A two-helix minibinder against 2-amino-4-hydroxy-6-hydroxymethyldihydropteridine pyrophosphokinase

The binder covered a surface made mostly of loops on bacterial 2-amino-4-hydroxy-6-hydroxymethyldihydropteridine pyrophosphokinase, an enzyme of folate synthesis. Prolines, leucines and a tryptophan lay there among histidines and charged side chains. Nothing was measured experimentally: all structures and binding effects were computational predictions.

Target sequence: MAHTYLSLGSNLSDRLLYLRRAVQHLSSIPDSRLCGISPIYETEPVSPIAQGDFLNLAISFETGLAPEPLLRTLKDAERAAGRTASPRWGPREIDIDILFYDDLDVAFDGLVIPHPEMHLRRFVLAPLADIAPDLVHPRLGLTVRELLQVCPDAHRVQPFELVQGIV

Starting binder, 67 residues: QELSESELKARAFKKYFKKYKKRAKKQLKKAEKSGDEKKILILKQYLAYLEYQEKIYKEEFKRQRLQ

Backbone model:
């Protein structure tokens, strides 16, 4: 079993509904177990295109899937939750990104772990720090807490009201 | 004289990247004066990321205009 961390986000229509559908689908993936879910944050889009705010959360997840099958399964989960085609930098129903997969440091064939921009995005680091503050980035050698402290991203990230029904 | 939708987008994108690059460059100068190596590394990566994203936008905008 590998320990992996995911970032989920939605800024279209019923954002909570899309997040809930994604979490429900992830909970049903074979040879896998949902271990933790962060609080939800409302976040300013990291985009030059005017669009609505995101809801973002981080997930702690155990899986027997290797990284490539996991990525394919997560793309299926996006589609099952309602993801449709969208313009670059535009709004989307749901995003699911792999942040970490154990302590792997790999880059090949459309798969980069750790996520290459995660440490540049406050909307990733803030929820992740709630569930894994002491986790060490294998390439940068900094904890998630340290990465959040030095993160240069000035986009707004703020806690969102607790919603008991996300899971 | 009203700007086209395409010209308005270009101005908004330029303003967006200018804002965040200016802020990050100011942070980088401060980190360099204090010798904060962790922050210097991350700020240099962030500036490179912003420059790359702006480059990609400029290329997409140019392609759309030529059609």
């Amino acid at each position: 079993m590998a320990h992996t961390y995911l970032s989920l986000g939605s800024n279209l229509s019923d954002r909570l509904l899309y997040l809930r559908r994604a979490v429900q689908h992830l909970s049903s993936i074979p040879d896998s177990r949902l271990c933790g879910i962060s609080p939800i944050y409302e976040t300013e889009p990291v985009s030059p295109i005017a669009q609505g705010d995101f809801l973002n959360l981080a997930i702690s997840f155990e899986t027997g899937l290797a990284p490539e099958p996991l990525l394919r399964t997560l793309k299926d989960a996006e589609r099952a939750a309602g993801r449709t085609a969208s313009p670059r930098w535009g709004p989307r129903e749901i995003d699911i990104d792999i942040l970490f997969y154990d302590d792997l440091d790999v880059a090949f064939d459309g798969l980069v772990i750790p996520h290459p921009e995660m440490h540049l995005r406050r909307f990733v680091l803030a929820p992740l720090a709630d569930i894994a503050p002491d986790l060490v980035h294998p390439r940068l050698g900094l904890t998630v807490r340290e990465l959040l402290q030095v993160c240069p991203d000035a986009h707004r990230v703020q806690p969102f009201e607790l919603v008991q029904g996300i899971v | 004289q009203e700007l086209s939708e395409s010209e308005l987008k270009a101005r908004a994108f330029k303003k967006y990247f200018k804002k965040y690059k200016k802020r990050a460059k100011k942070q980088l100068k401060k980190a360099e004066k204090s010798g904060d190596e962790k922050k210097i590394l991350i700020l240099k990566q962030y500036l490179a990321y912003l420059e790359y994203q702006e480059k990609i936008y400029k290329e997409e905008f140019k392609r759309q205009r030529l059609q």

The binder's first helix lay against target S47, P48, I49, A154 and H155. Its second ran from target L142 and E146, past P152 and L120, to R88 and W89. Each variant was compared with the working design, meaning the best binder so far, initially the starting one. Edits always refer to the binder.

The first variant combined F17L, Y20D, I42V and Y46D. F17 had packed on target P48, Y20 on A154 and H155, I42 on P152, and Y46 on L120 and P152. The edits yielded a binder predicted to grip far less firmly. No reliable bound arrangement emerged, perhaps because aspartate is short, charged and costly to bury where an aromatic ring had been.

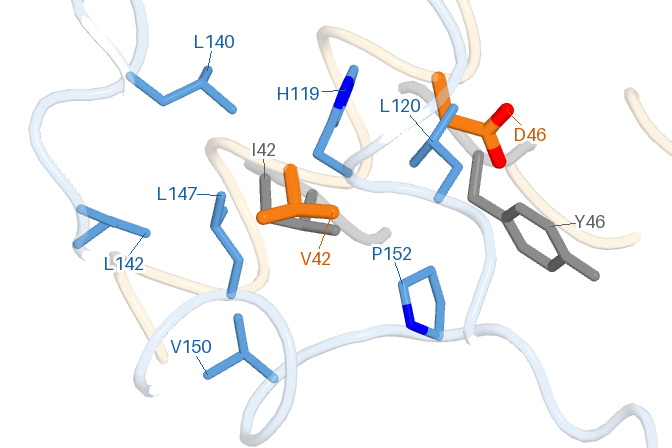
I42V and Y46D near target L120, V150 and P152, with old side chains gray, new ones orange and target residues blue. The close-ups each come from a single predicted structure, whose polar contacts are dashed; the text counts only contacts that most of the models share.

Next came F17R, K39Y and Q53N. F17 had rested on target P48, K39 had grazed V150, and Q53 had hydrogen-bonded to W89. Placed in the working design, these edits shifted predicted binding very unfavorably. Y39 packed on target V150, but R17 and N53 found no lasting partner. The binder moved, Y16 lost its hydrogen bonds and F13 left target I49, so one added contact apparently could not compensate.

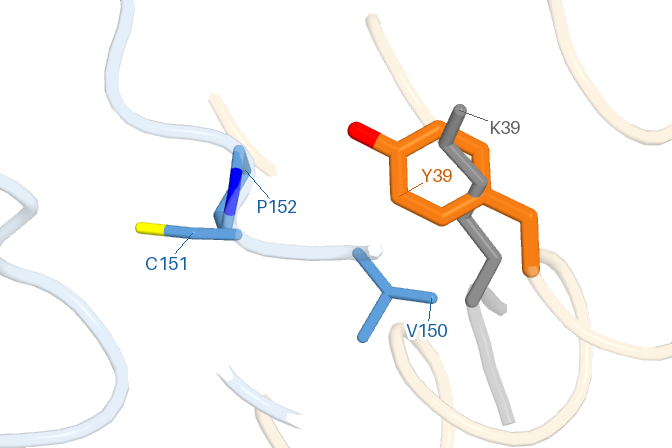
K39Y beside target V150, C151 and P152.

F13V, R23I and K25R were tried together. F13 had covered target P48 and I49, R23 had touched A154, and K25 had no regular partner. The set greatly weakened predicted binding. With no dependable pose to inspect, the cause could not be assigned among the edits.

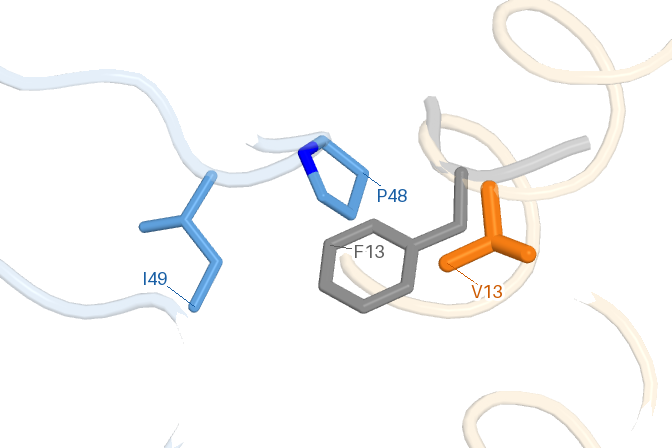
F13V near target P48 and I49, with the variant overlaid on the earlier pose.

F13V returned with K30E, Y46R and E60D. F13 had lain on target P48 and I49 and Y46 on L120 and P152, while K30 and E60 had no stable contacts. When these were introduced, computed binding was much weakened. The binder's placement was uncertain; arginine may have been a poor substitute for a ring between leucine and proline.

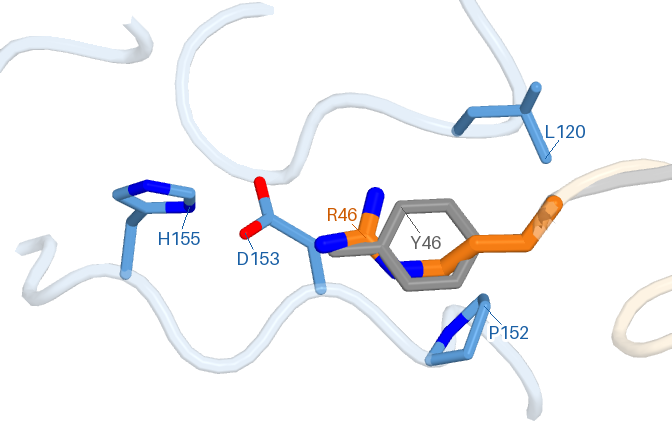
Y46R among target L120, P152, D153 and H155.

Another variant carried Y16L, Y20F and E60Q. Y16 had packed on target S47, P48 and H155, hydrogen-bonding to the S47 backbone and to H155. Y20 had touched A154 and H155, and E60 nothing consistently. Once edited, the design became a far weaker binder in the prediction. L16 lost steady contact, F20 kept only H155, and Q60 reached target I49. Binder K38 traded its salt bridge with target E146 for backbone hydrogen bonds to L140 and G141. Leucine has neither tyrosine's reach nor its hydroxyl, which plausibly loosened the first helix.

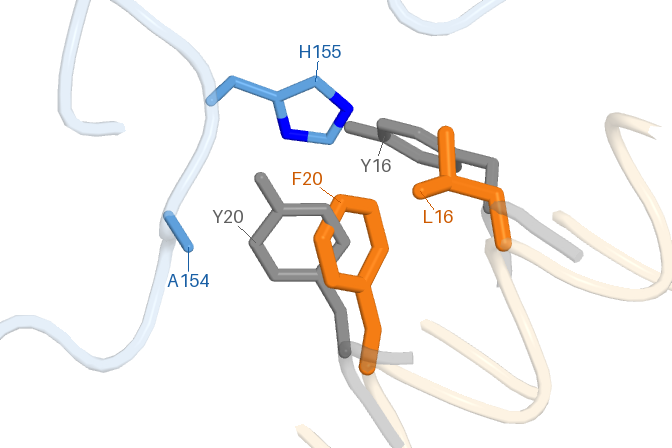
Y16L and Y20F near target A154 and H155, with the old binder overlaid on the new pose.

Y20R, K39E and I42L changed residues that had met target A154 and H155, brushed V150, and packed on P152, respectively. With these introduced, binding was expected to weaken sharply. No trustworthy complex formed. Even leucine differs from isoleucine in branching, though the charge changes were equally possible causes.

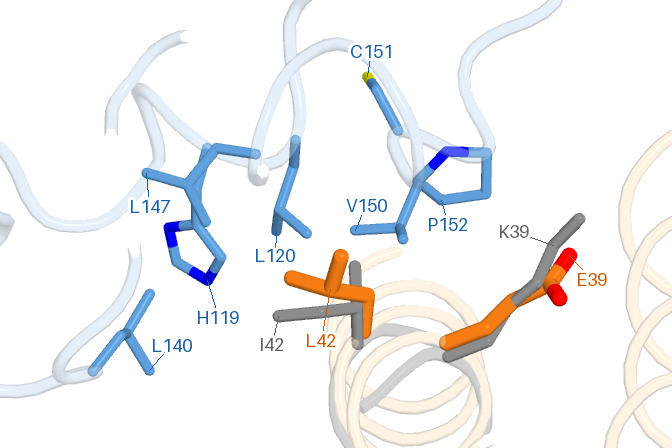
I42L and K39E near target L120, V150 and P152, with the variant overlaid on the earlier pose.

Q27M, K38R and Y46M followed. Q27 had skimmed target P152, K38 had packed on L142 and paired with E146, and Y46 had covered L120 and P152. They yielded a binder modelled to hold far less firmly. Its position was unresolved. Methionine is nonpolar but flexible, and may not have replaced tyrosine's flat face.

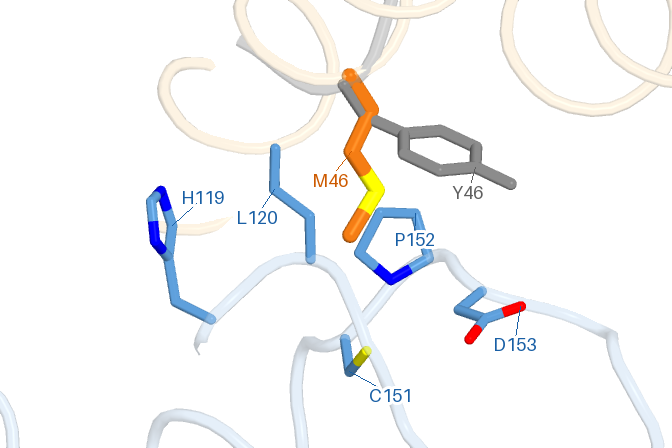
Y46M near target L120, P152 and D153, with the variant overlaid on the earlier pose.

K38R was then combined with Y49R and Y57K. K38 had engaged target L142 and E146, Y49 had packed on E117 and L120, and Y57 on W89. In the working design, these shifted predicted binding unfavorably. R38 and K57 kept the old partners. R49 kept its packing and formed a salt bridge with target E117, but sat near the positive R88. Binder F17 moved from target P48 to W89, and Y16 lost its backbone hydrogen bond. Repulsion and a disturbed first helix may have outweighed the new ion pair.

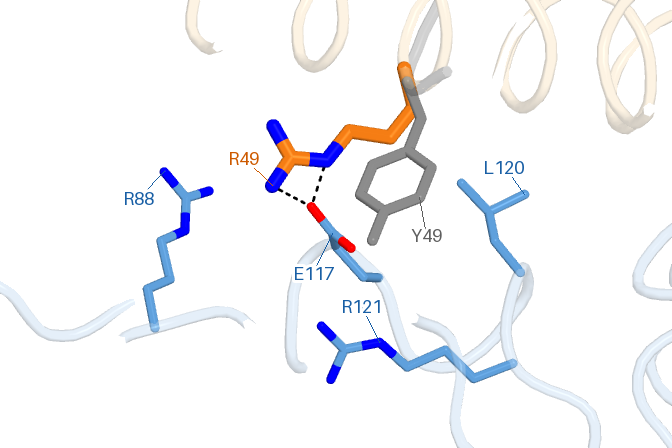
Y49R among target R88, E117, L120 and R121.

The next set was F13R, Y16Q, R23K and K38R. F13 had touched target P48 and I49, Y16 had held S47, P48 and H155, R23 had met A154, and K38 had met L142 and E146. The edits severely weakened computed binding. No convincing pose remained, possibly because flexible polar chains replaced both rings over target P48.

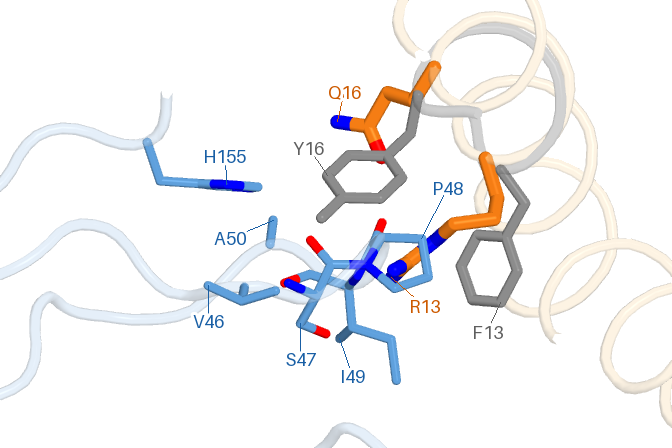
Y16Q and F13R near target S47, P48, I49 and H155, with the variant overlaid on the earlier pose.

L43I, Y46R, Q53E and K62E all fell in the second helix. L43 had packed on target P152, Y46 on L120 and P152, and Q53 had hydrogen-bonded to W89; K62 had no steady contact. When they were introduced, predicted binding was greatly weakened. The binder could not be placed reliably, as in the earlier variant containing Y46R.

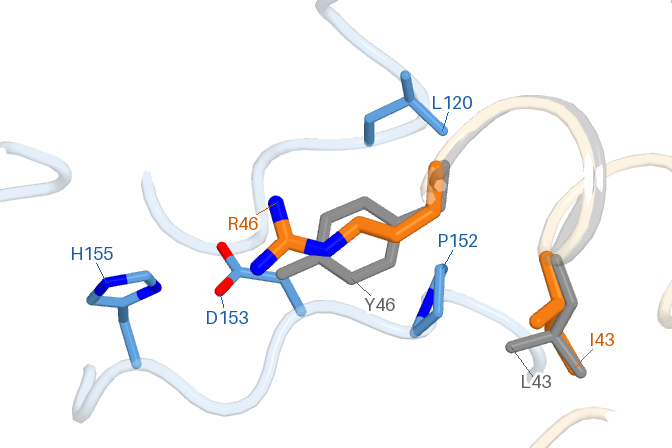
Y46R and L43I near target L120, P152, D153 and H155.

Y46V, Q53L and Y57I put aliphatic side chains where Y46 had touched target L120 and P152, Q53 had hydrogen-bonded to W89, and Y57 had packed on W89. The design became a much weaker binder by prediction. No credible pose was found, suggesting that nonpolar character alone could not replace the rings and the hydrogen bond.

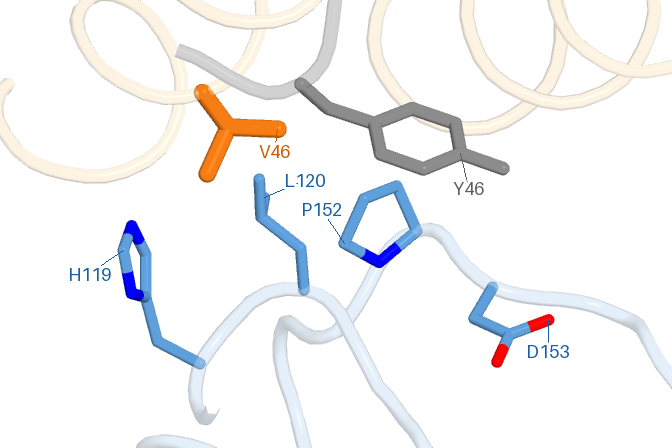
Y46V near target H119, L120, P152 and D153.

F17M, K38L and I42T altered residues that had contacted target P48, then L142 and E146, then P152. With these in the binder, binding was expected to fall steeply. The complex was ill-defined. Leucine cannot form a salt bridge, and threonine is smaller and more polar than isoleucine; either could have mattered.

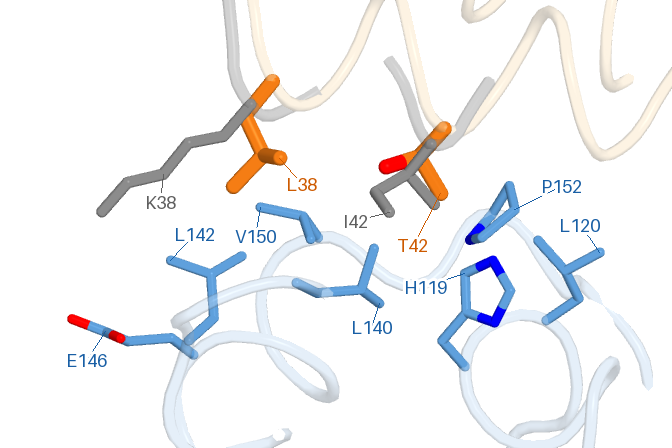
I42T and K38L near target L142, E146, V150 and P152.

Q27F, Q45R and Y46W enlarged three side chains. Q27 had grazed target P152, Q45 had hydrogen-bonded to H119, and Y46 had sat on L120 and P152. They yielded a binder predicted to grip far more loosely. No secure pose emerged. Crowding was one possible reason, and keeping position 46 aromatic did not suffice in this combination.

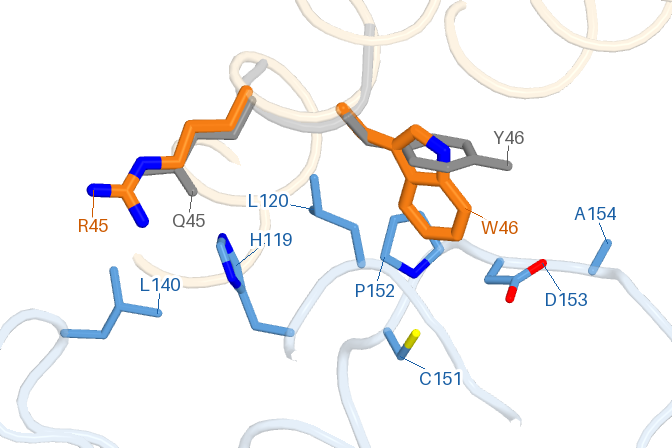
Y46W and Q45R near target H119, L120 and P152, with the variant overlaid on the earlier pose.

D36N, L43I and Q53E came next. D36, in the binder's loop, had no regular partner, L43 had packed on target P152, and Q53 had hydrogen-bonded to W89. Placed in the working design, they shifted predicted binding favorably, and all three were carried forward. I43 and E53 preserved those contacts, and N36 stayed clear. Binder Y20 gained a hydrogen bond to target E44, while Q27 packed on P152 and hydrogen-bonded to its backbone. These conservative edits may have seated the helices better. Their success also cast suspicion on Y46R or K62E in the earlier variant sharing L43I and Q53E.

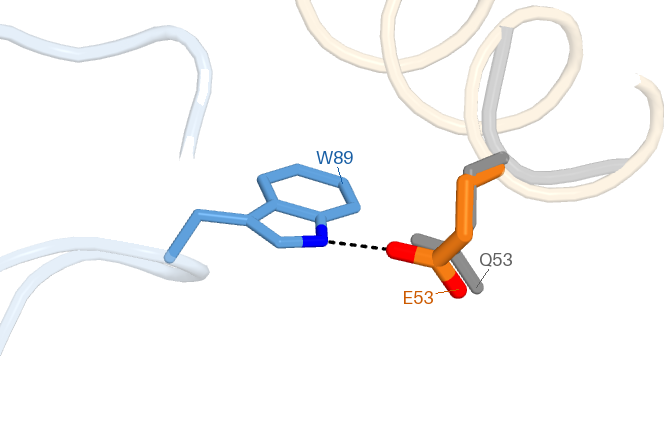
Q53E beside target W89.

R23S, I42V, Y46D and I56V were made on this new working design. R23 had brushed target A154, I42 had packed on H119 and P152, Y46 on L120, P152 and D153, and I56 on R88 and W89. The edits greatly weakened modelled binding. No reliable pose survived. Every side chain had shrunk, and D46 might also have been repelled by target D153.

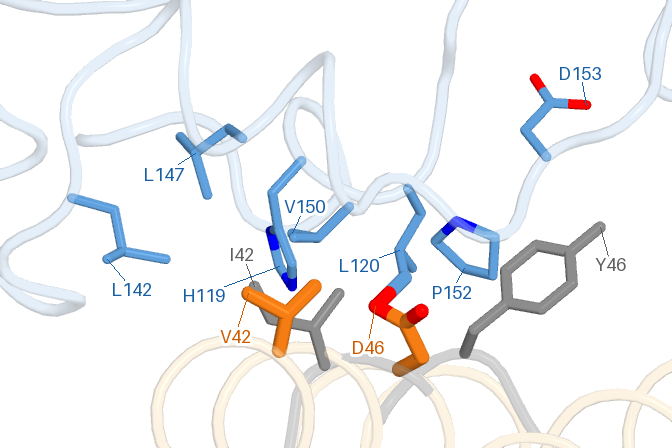
I42V and Y46D near target H119, L120, P152 and D153.

Y16H, R23V, I43L and E60M followed. Y16 had bound target S47, P48 and H155, R23 had grazed A154, I43 had touched P152, and E60 now lay on W89. When they were introduced, predicted binding was much weakened. V23, L43 and M60 kept the old contacts, but H16 retained only P48, and binder I42 left target H119. The shorter histidine probably could not reach tyrosine's hydrogen-bond partners, echoing the losses with Y16L.

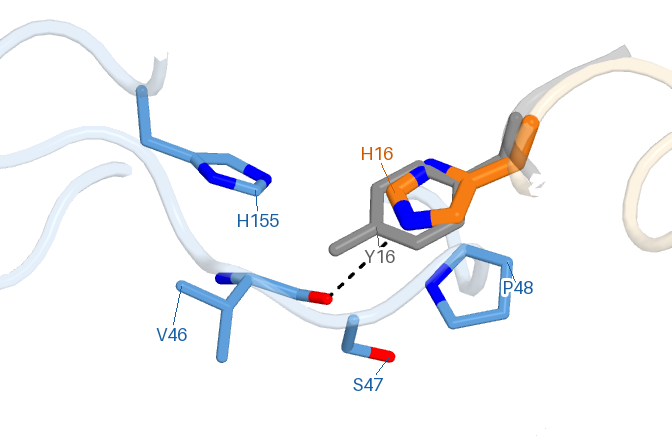
Y16H near target S47, P48 and H155.

F13V, Q45M, Y49E and F61I were combined. F13 had packed on target P48, Q45 had hydrogen-bonded to H119, Y49 had lain on E117 and L120, and F61 had no steady partner. Once these were introduced, the design became a tighter binder in the prediction, and all four were kept. V13 still touched target P48, M45 packed on H119 and L140, and I61 stayed clear. E49 kept L120 but sat near the like-charged E117. Binder I42 exchanged target H119 for L142, E53 swapped its W89 hydrogen bond for a salt bridge with R121, and E60 paired with R88. The added packing and ion pairs plausibly outweighed the repulsion, though no edit could be credited alone. F13V, present in two earlier losses, was evidently tolerable here.

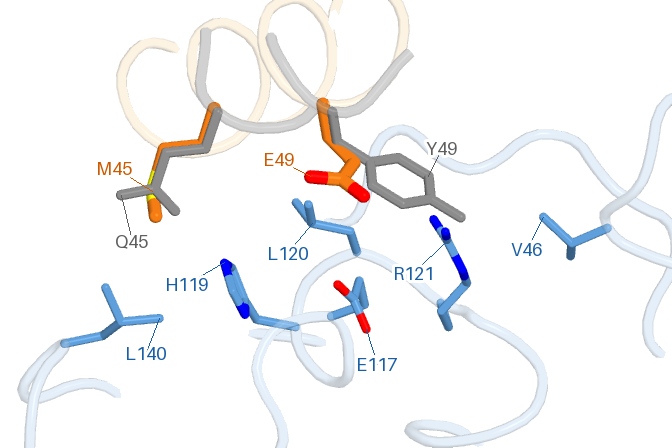
Y49E and Q45M near target E117, H119, L120, R121 and L140.

A12I, F17A and Y57H were applied to that design. A12 had skimmed target P48, F17 had packed on it, and Y57 now spanned P48, I49 and W89. With these introduced, binding was expected to weaken greatly. I12 packed on target P48 and R23 on A154, but A17 lost contact and H57 kept only W89. The salt bridges of binder E53 and E60 disappeared. The larger rings had probably helped brace this end of the interface.

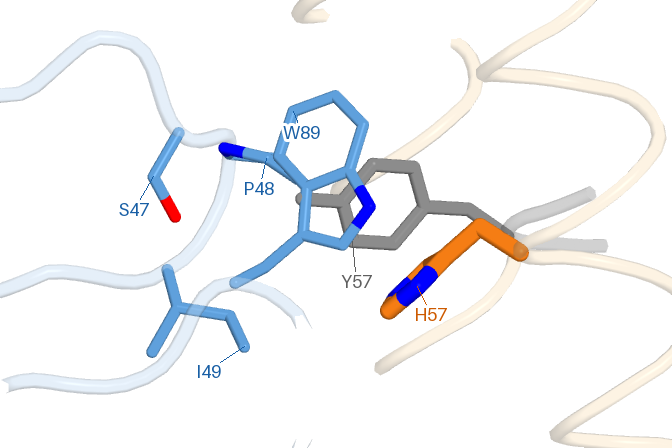
Y57H near target P48, I49 and W89.

The best design overall carried F13V, D36N, L43I, Q45M, Y49E, Q53E and F61I. It was predicted to bind better than the start, with a confidently modelled interface.

Final binder: QELSESELKARAVKKYFKKYKKRAKKQLKKAEKSGNEKKILIIKMYLAELEYEEKIYKEEIKRQRLQ

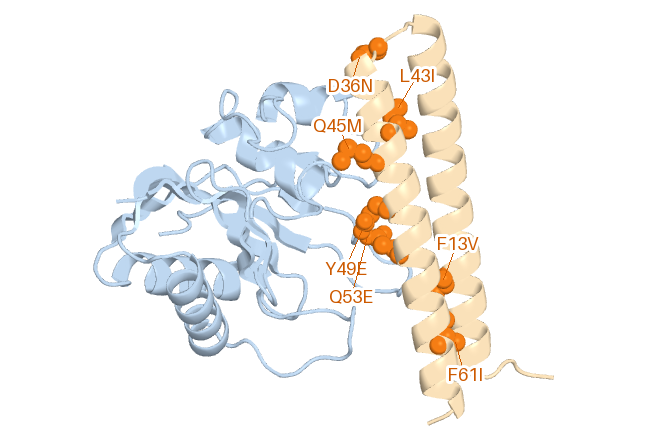
The final complex, with the target pale blue, the binder pale orange and side chains changed from the start as orange spheres.

The predictions favored broad packing around two target prolines, although edits always came in groups, so each preference was an inference. Around target P48, they favored tyrosine at binder position 16, hydrogen-bonding to the S47 backbone and H155, with F17 and Y57 alongside and Y57 also reaching W89. Valine sufficed at position 13, and Y20 covered target A154 and H155. Around target P152, they favored isoleucines at 42 and 43, glutamine at 27 for the backbone hydrogen bond, and tyrosine at 46, which also covered L120. Methionine at 45 suited target H119 and L140.

For charge, the predictions favored a positive side chain at binder position 38, facing target E146, and glutamates at 53 and 60, facing R121 and R88. They argued against arginine at 49 near target R88, and against replacing binder Y16, F17, Y20, I42 or Y57. Most consistently, they argued against replacing Y46: every variant that did so, whether with a charged, aliphatic or larger aromatic residue, lost a reliable bound pose.